Stepwise mutation of a nanobody against a Uma2 family endonuclease

The target is a Uma2 family endonuclease from the PVC group, possibly a single domain of it: MPSLLDKEPVRRAALKVTVDQYHAMGAAGVISERTELLRGVIVEKMGKSPLHSCACQIIHDLMLAIIPTGLQLRRGQPITLEDSEPEPDLALVEGGPADFLHRHPSSALLVVEVAVSSEDLDREKAAIYASGGIPEYWLVLPAERRVEVHLAPQNGAYTTVRPLGEAEALQPAALPGTSIPVRSILPP

The starting nanobody, numbered sequentially along its chain rather than by an antibody scheme: QVQLQESGGGLVQPGGSLRLSCTASESISSFLIMGWYRQISGKERELVARIWSANGRTDYSDSVKGRFTITRDNTKNTVYLQMNSLKRGDTAVYYCNALGILRDRLQHIWGQGTQVTVSS

Predicted structure:
Amino acid sequence: MPSLLDKEPVRRAALKVTVDQYHAMGAAGVISERTELLRGVIVEKMGKSPLHSCACQIIHDLMLAIIPTGLQLRRGQPITLEDSEPEPDLALVEGGPADFLHRHPSSALLVVEVAVSSEDLDREKAAIYASGGIPEYWLVLPAERRVEVHLAPQNGAYTTVRPLGEAEALQPAALPGTSIPVRSILPP
Amino acid sequence: QVQLQESGGGLVQPGGSLRLSCTASESISSFLIMGWYRQISGKERELVARIWSANGRTDYSDSVKGRFTITRDNTKNTVYLQMNSLKRGDTAVYYCNALGILRDRLQHIWGQGTQVTVSS
Repeated sequence: MPSLLDKEPVRRAALKVTVDQYHAMGAAGVISERTELLRGVIVEKMGKSPLHSCACQIIHDLMLAIIPTGLQLRRGQPITLEDSEPEPDLALVEGGPADFLHRHPSSALLVVEVAVSSEDLDREKAAIYASGGIPEYWLVLPAERRVEVHLAPQNGAYTTVRPLGEAEALQPAALPGTSIPVRSILPP
Repeated sequence: QVQLQESGGGLVQPGGSLRLSCTASESISSFLIMGWYRQISGKERELVARIWSANGRTDYSDSVKGRFTITRDNTKNTVYLQMNSLKRGDTAVYYCNALGILRDRLQHIWGQGTQVTVSS
């Protein structure tokens, strides 16, 4: 089966799942809750390593302590885009929890993905977030001790990609003037 | 070691005003957030007001919004809490807090607290 999907003609012929169809399948109980919809393809989420979980927790605790009132930090929750519904490790979203009682957010100020063994998939997600108009995307690479900051989405791609090492600092656009050392969001 | 020294607490009548001061032993611009918390007797410590060092943005708890104002003076390394229209429910120990990244970890630094008593 995997070799079949490696063939370009098969990929072109494959049936795409819409967001509405994905939601209907979820409501019917026919797909796992451990999935994402990525450009019409239902993808199983990988198990989380200790390194991944530790990095996510550190970033979550730091960000939660410094975001102002009126923003919320969502963890592992869906963002509904035109042809995709990814579940990023973290998303900084305007509003409070009750604003999304009936539907998931369709945007975020910042999306964070922590990649330990899924780097190629998480790079493909960059195009999905850019197509969704997400202004800032962090690809956190804890094993490599670095972060890729993706900015300025245009025509389905981020036009600025800044690799940051441990000694450099993150400057979230949603928190103007705030500087967060990369080392401070990575596990010891 | 960073130290925070509070002053300005005291006894005041309802409707009165006080200004709290918190002076830091280091530049206050080196922290991410400076703020004031309070502990009402029998309750847990709660946020009152905070100010972001980078851009001066402020947040207030609902119970003090419109009555209290947090400001800073970077030249004096001091953060102020102007408390107007004080109510008996504002009686508490008020603590200054600095939130920064120290030794690569997010840390809270607390002052010793200053008592504010609102009583007739």

All structures and outcomes here are computed predictions, not measurements, and real binding may differ.

Step 1 is I33W, in CDR1. In the starting design, which serves as the first baseline, the binder's Ile33 rests against Ile66 on a target helix. The mutant ranks far worse. The model no longer places the nanobody on the target with any certainty, so no new contacts can be read. Tryptophan keeps the position hydrophobic, but its rigid double ring is much larger than isoleucine and may not fit so close to the helix.

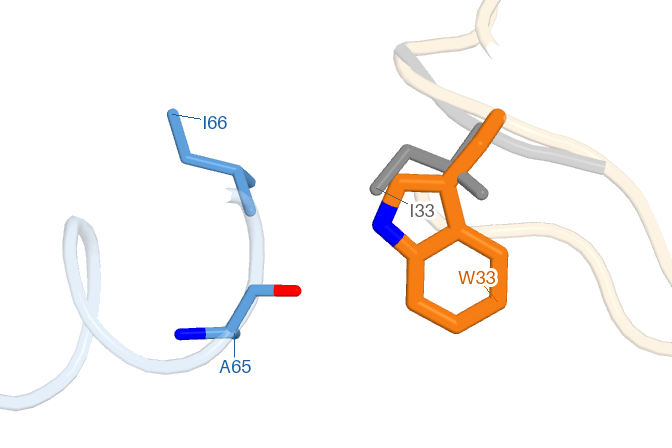
I33W near target Ala65 and Ile66, with the variant laid onto the earlier design's pose and the old side chain in gray, the new one in orange and target residues in blue. Here and below, any dashes link polar atoms that lie close in one sampled model; the text goes by what most predictions agree on, which may be fewer bonds.

Step 2 makes I101P in CDR3, where the binder's Ile101 lies against Ile180 and Pro181 of a target loop. The calculation disfavors the change, and the docking becomes unreliable. Proline has less reach than isoleucine and restricts the backbone, so it could both withdraw a hydrophobic contact and bend CDR3 out of shape.

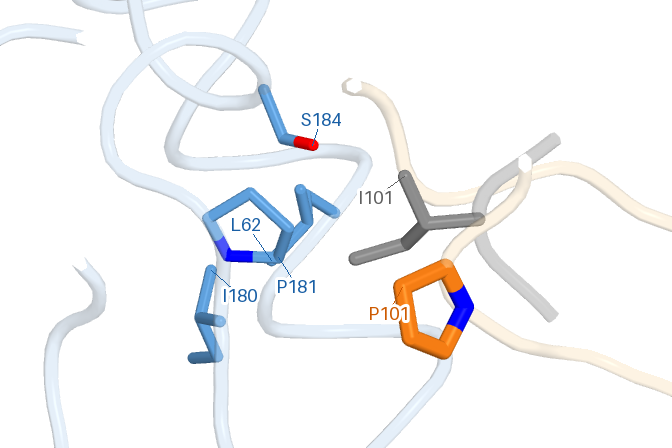
I101P with target Leu62, Ile180, Pro181 and Ser184.

Step 3 combines A54N/D104T. The binder's Ala54, in CDR2, sits against target Gly177, and its Asp104, in CDR3, lies along target Arg183 and forms a salt bridge with it. By the model, this pair is far less likely to bind. No dependable binding mode emerges. Threonine cannot supply the negative charge of the salt bridge, and asparagine adds polar bulk beside a target loop, but the step does not separate these possible costs.

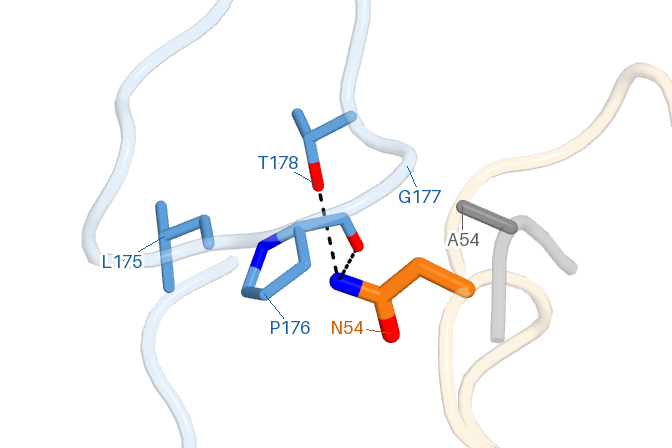
A54N beside the target stretch from Leu175 to Thr178.

Step 4 tries I33V, removing one carbon from the binder side chain that meets target Ile66. The modelled interface deteriorates sharply, and the nanobody's position is left uncertain. That is a large response to a conservative mutation, and the contacts do not account for its size. One possibility is that the starting interface, with its particular set of neighboring residues, has little margin for lost hydrophobic contact.

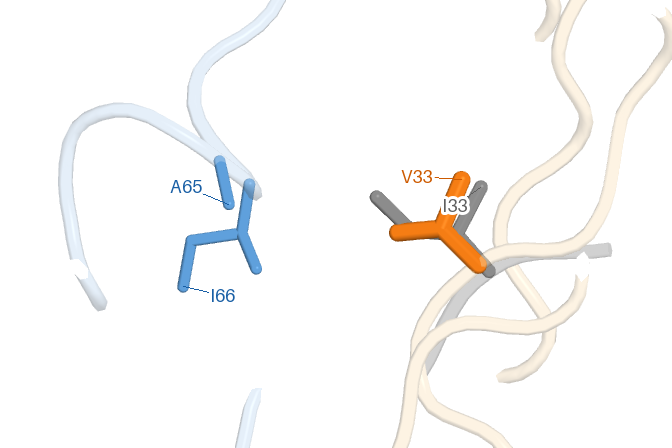
I33V next to target Ala65 and Ile66.

Step 5 is R50V in CDR2. The binder's Arg50 donates a hydrogen bond to the backbone of target Ile67. The substitution is predicted to be very harmful, with no trustworthy arrangement of the complex. Valine is short and its side chain cannot hydrogen bond, so the likely cost is the loss of a long donor able to reach the target's main chain.

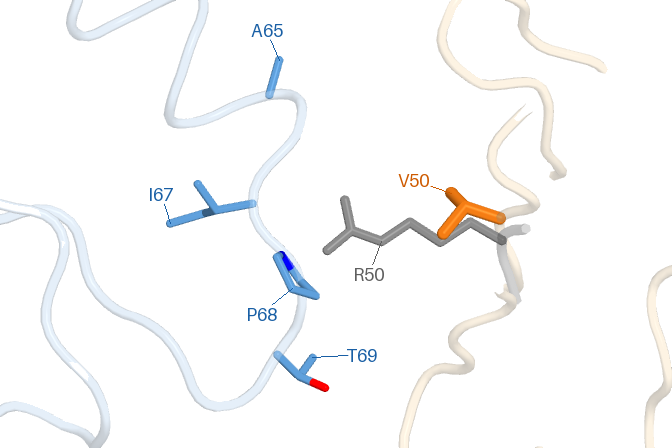
R50V with target Ala65, Ile67, Pro68 and Thr69.

Step 6 brings two CDR3 mutations, L99Y/D104Q. The binder's Leu99 contacts target Ala65, while Asp104 pairs with target Arg183. This variant ranks far below the baseline, and the model cannot settle on how it docks. A tyrosine ring may crowd the helix, and glutamine, though polar, lacks the charge that complements arginine. Either or both could be responsible.

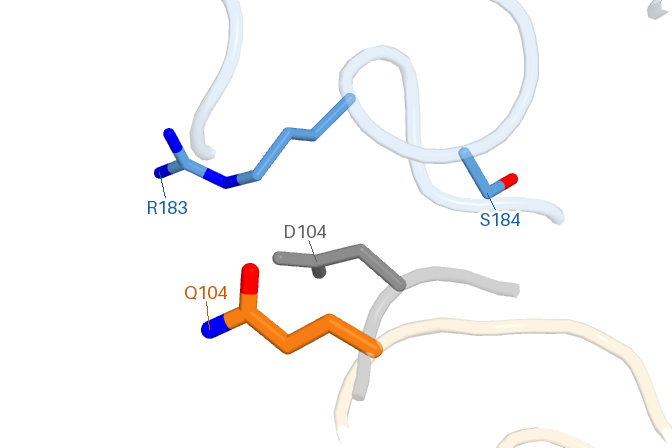
D104Q near target Arg183 and Ser184, with the variant laid onto the earlier design's pose.

In step 7 the mutations are N55L/L99A. The binder's Asn55, in CDR2, only grazes target Pro176, and Leu99 leans on target Ala65. The design is less likely to bind, according to the model, and its placement is too doubtful to yield contacts. Alanine removes most of the hydrophobic side chain at 99, while leucine puts a greasy group at what is probably an exposed edge. Their shares of the loss are unknown.

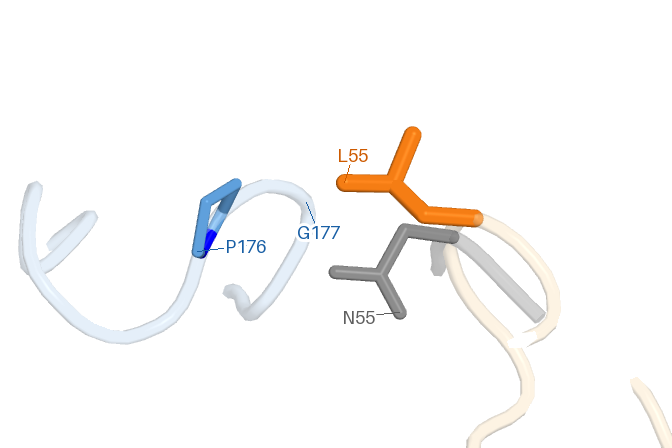
N55L beside target Pro176 and Gly177.

Step 8 pairs L32I/L99V. The binder's Leu32, in CDR1, makes only faint contact with target Ile66, Thr178 and Ser179, and Leu99 again starts against target Ala65. The modelled interface improves, and both mutations enter the baseline. Ile32 now sits firmly against target Ile66, whereas Val99 gives up Ala65 and just brushes Ile66. Moving the branch point nearer the backbone may give residue 32 a better shape for this hydrophobic surface. Valine could also help by steadying the strand leading into CDR3, so neither mutation can be credited alone.

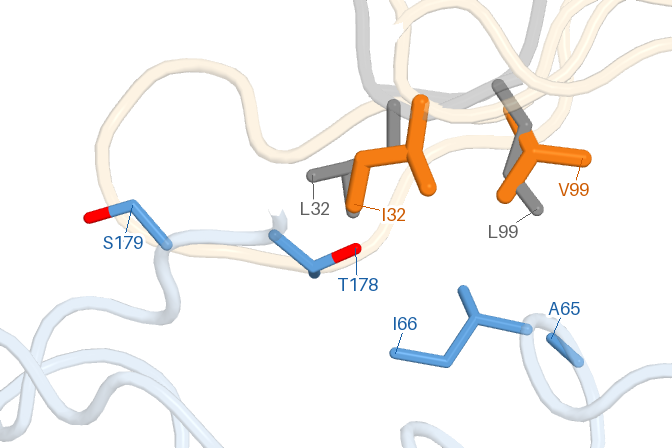
L32I/L99V with target Ala65, Ile66, Thr178 and Ser179.

Step 9 applies I101N/D104Q to the new baseline. The binder's Ile101 now contacts target Leu62 as well as Ile180 and Pro181, and Asp104 retains its salt bridge to target Arg183. The calculation strongly disfavors the pair and offers no reliable complex. Asparagine puts an amide against a nonpolar patch, and glutamine removes the charge opposite the arginine. Plausibly CDR3 loses both its hydrophobic and its electrostatic hold.

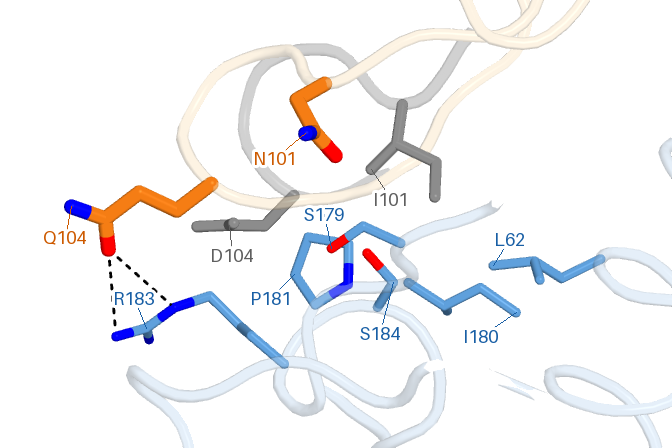
I101N/D104Q with target Leu62, Ser179, Ile180, Pro181, Arg183 and Ser184.

Step 10 replaces two CDR2 arginines, R50K/R57N. The binder's Arg50 hydrogen bonds to the backbone of target Ile67, while Arg57 lies over target Pro68 and bonds to the backbone of Thr69. The result ranks worse. The nanobody shifts on the target, Lys50 finds no lasting partner, and Asn57 keeps the backbone bond to Thr69 but leaves Pro68.

The shift spreads to other binder residues. Trp52 gains a bond to the backbone of target Ile67, Asn55 meets target Pro68, and Ala54 trades target Gly177 for Leu175. Asp59 loses its hydrogen bonds to target Thr69. Since lysine preserves the charge at 50, arginine's reach and flat hydrogen-bonding head may be what matter at one or both positions.

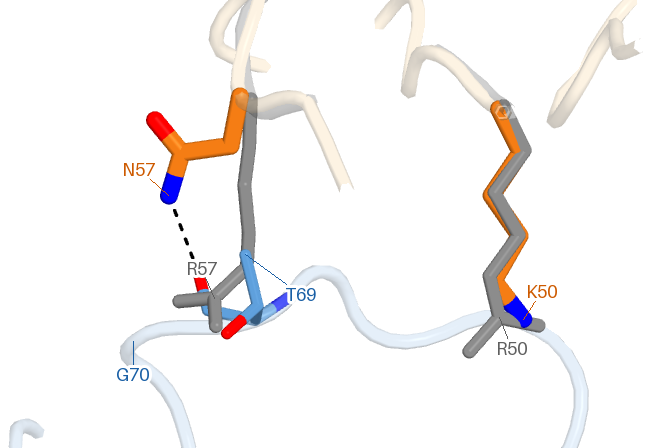
R50K/R57N near target Thr69 and Gly70, with the old binder laid onto the new pose.

Step 11 tests A54N by itself, at the binder position resting on target Gly177. The mutation is predicted to be harmful. Asn54 keeps that contact and even adds a hydrogen bond to the backbone of target Pro176. Elsewhere, however, the binder's Arg50 loses its bond to target Ile67, and Asp59 loses its close fit and backbone bond to target Thr69. The larger side chain probably nudges CDR2 out of register, so a local gain costs more than it brings.

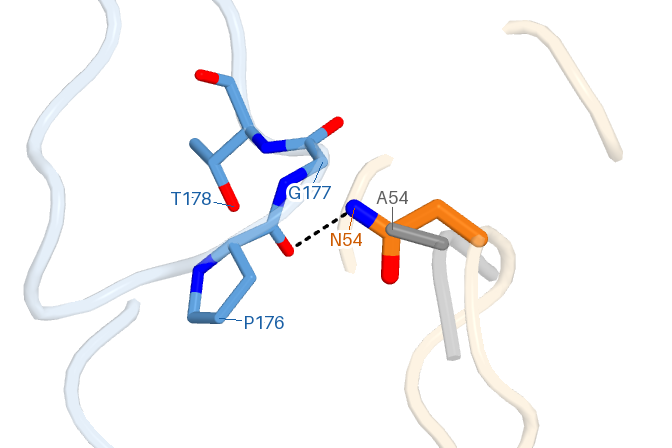
A54N with target Pro176, Gly177 and Thr178.

Step 12 is A54G/N55S. The binder's Ala54 touches target Gly177, and Asn55 lies just within reach of target Pro176. The calculation favors this variant, which becomes the baseline. Gly54 only skims target Pro176 and Gly177, and Ser55 remains in light contact with Pro176, so added contact does not explain the gain. Smaller residues, with glycine's backbone freedom, may let the CDR2 turn sit comfortably beside the target loop. That reading agrees with step 11, although the two mutations are not tested separately.

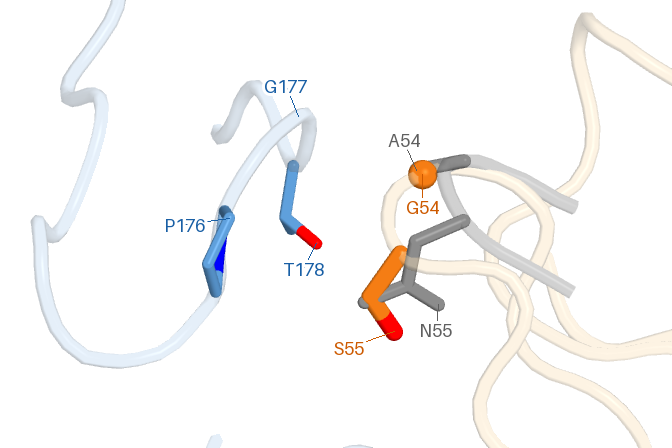
A54G/N55S beside target Pro176, Gly177 and Thr178.

Step 13 returns to I33V, now in a binder carrying Ile32, Gly54, Ser55 and Val99. Its Ile33 still rests against target Ile66. This time the model finds the mutant more likely to bind, and it is carried forward. Val33 leaves Ile66 and makes only a glancing contact with target Ala65, which gives no obvious reason for the improvement. Perhaps, with Ile32 covering Ile66, the extra carbon is dispensable and its removal eases the fit. Set beside step 4, this shows that the same mutation can have opposite predicted effects in different backgrounds.

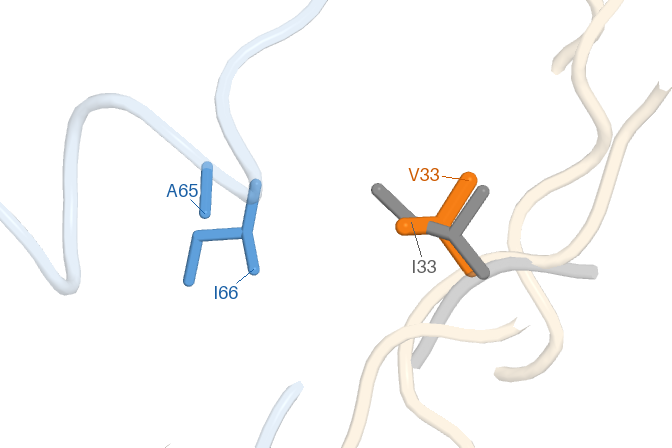
I33V with target Ala65 and Ile66.

Step 14 makes M34I/G100A, in CDR1 and CDR3 respectively. Neither of these binder residues has a persistent contact with the target. The ranking is essentially unchanged, and the baseline is kept. Ile34 and Ala100 also stay clear of the target. The binder's Arg50 picks up a hydrogen bond to the backbone of target Ala65, but this brings no evident overall benefit.

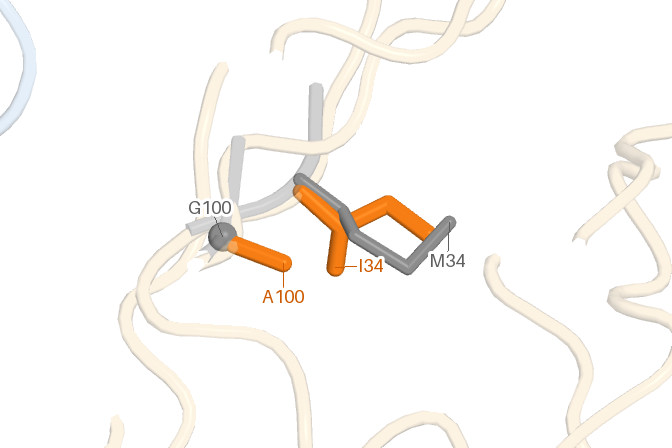
M34I/G100A, with no target residue close enough to be drawn.

Step 15 is S53T, at a CDR2 position where the binder's serine does not engage the target. The change is predicted to be harmless but no real help, so it is not adopted. Thr53 makes no consistent contact either. It keeps the hydroxyl, and the added methyl group apparently has nothing on the target to meet or disturb.

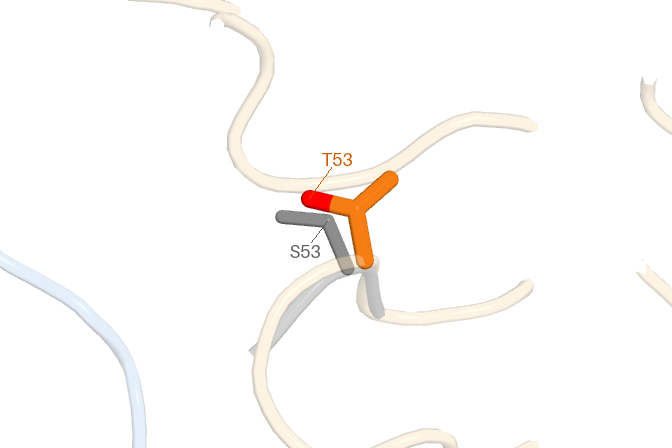
S53T, with no target residue near enough to be shown.

Step 16 tries M34I/L102I. Like Met34, the binder's Leu102 in CDR3 stays off the target surface. The calculation neither favors nor disfavors the pair to any clear degree, and the baseline stands. Both isoleucines remain out of contact. These swaps preserve hydrophobic character away from the interface, which probably explains their small effect.

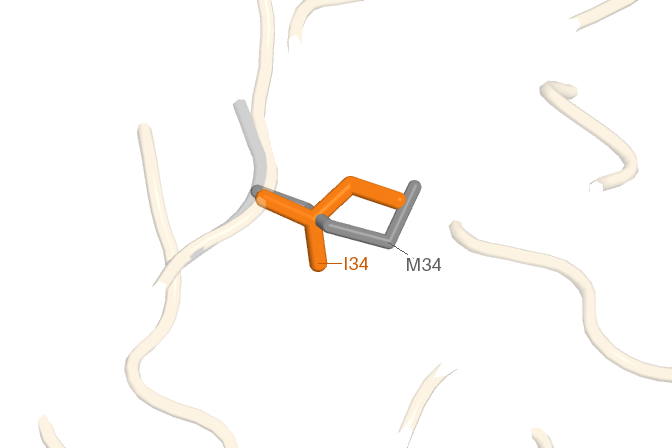
M34I, with no target residue within drawing distance.

Step 17 combines D59R/I101V. The binder's Asp59, in CDR2, contacts target Pro68 and Thr69, hydrogen bonding to both the backbone and side chain of the threonine. Its Ile101 nestles among target Leu62, Ile180, Pro181 and Ser184. The variant ranks far worse and has no credible placement on the target. Arginine replaces a short acceptor with a long, positive donor near the binder's own Arg50 and Arg57, and valine may underfill the hydrophobic patch. The loss cannot be assigned to either alone.

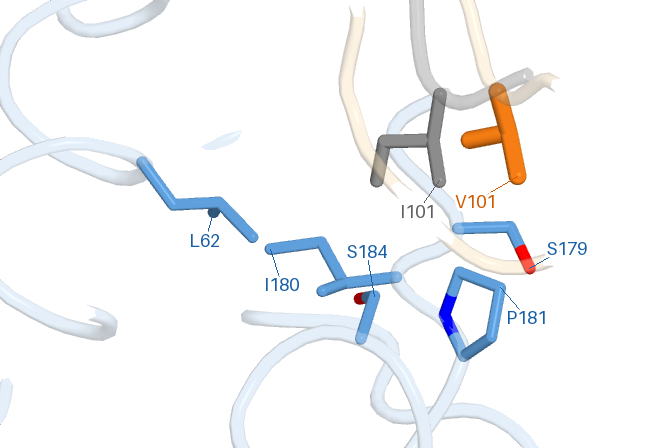
I101V with target Leu62, Ser179, Ile180, Pro181 and Ser184.

The best design overall is the baseline set in step 13, carrying L32I/I33V/A54G/N55S/L99V. It ranks far better than the start, and the model is confident of its interface.

Its sequence is: QVQLQESGGGLVQPGGSLRLSCTASESISSFIVMGWYRQISGKERELVARIWSGSGRTDYSDSVKGRFTITRDNTKNTVYLQMNSLKRGDTAVYYCNAVGILRDRLQHIWGQGTQVTVSS

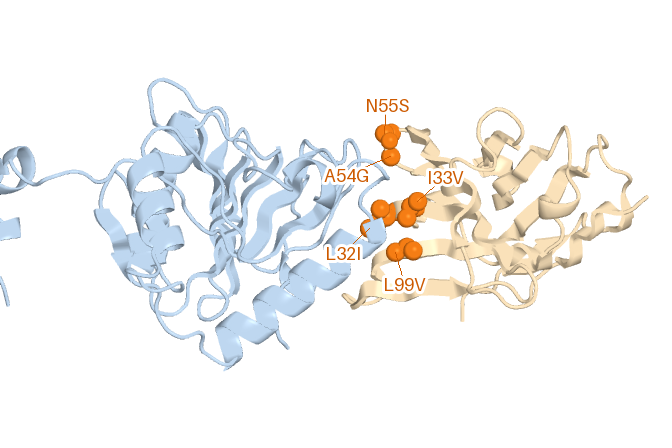
The whole final complex, with the target in pale blue, the binder in pale orange and the side chains that differ from the start as orange spheres.

For this target, the predictions favor a binder with aliphatic side chains over the hydrophobic surface formed by the helix from Leu62 to Ile66 and the neighboring loop. The binder's Ile32 covers target Ile66 and Thr178, Ile101 fits among Leu62, Ile180, Pro181 and Ser184, and Leu106 meets Leu62 and Ala65. Beside them, the binder's Asp104 offers a negative charge to target Arg183. Every variant lacking that aspartate fares far worse in the model, though each also carries another mutation.

Along the target stretch from Ile66 to Thr69, the favored designs supply hydrogen bonds to the backbone. The binder's Trp52 bonds to Ile66 while its ring covers Ile66, Ile67 and Pro68. Its long donors Arg50 and Arg57 reach Ile67 and Thr69 respectively, and its short acceptor Asp59 also holds Thr69. Trp52 and Leu106 are never mutated, so their importance is inferred from contacts alone.

At the margins the predictions prefer modest size: glycine and serine at binder positions 54 and 55, and valine at 99 and 33, the latter only in the background of the other accepted mutations. Conservative changes at 34, 53, 100 and 102 matter little. The calculations advise against tryptophan at 33, asparagine at 54, valine at 50 and proline at 101. With less certainty, because the mutations come in pairs, they also advise against a polar or shorter residue at 101, a neutral one at 104, a positive one at 59, and replacing the arginines at 50 and 57.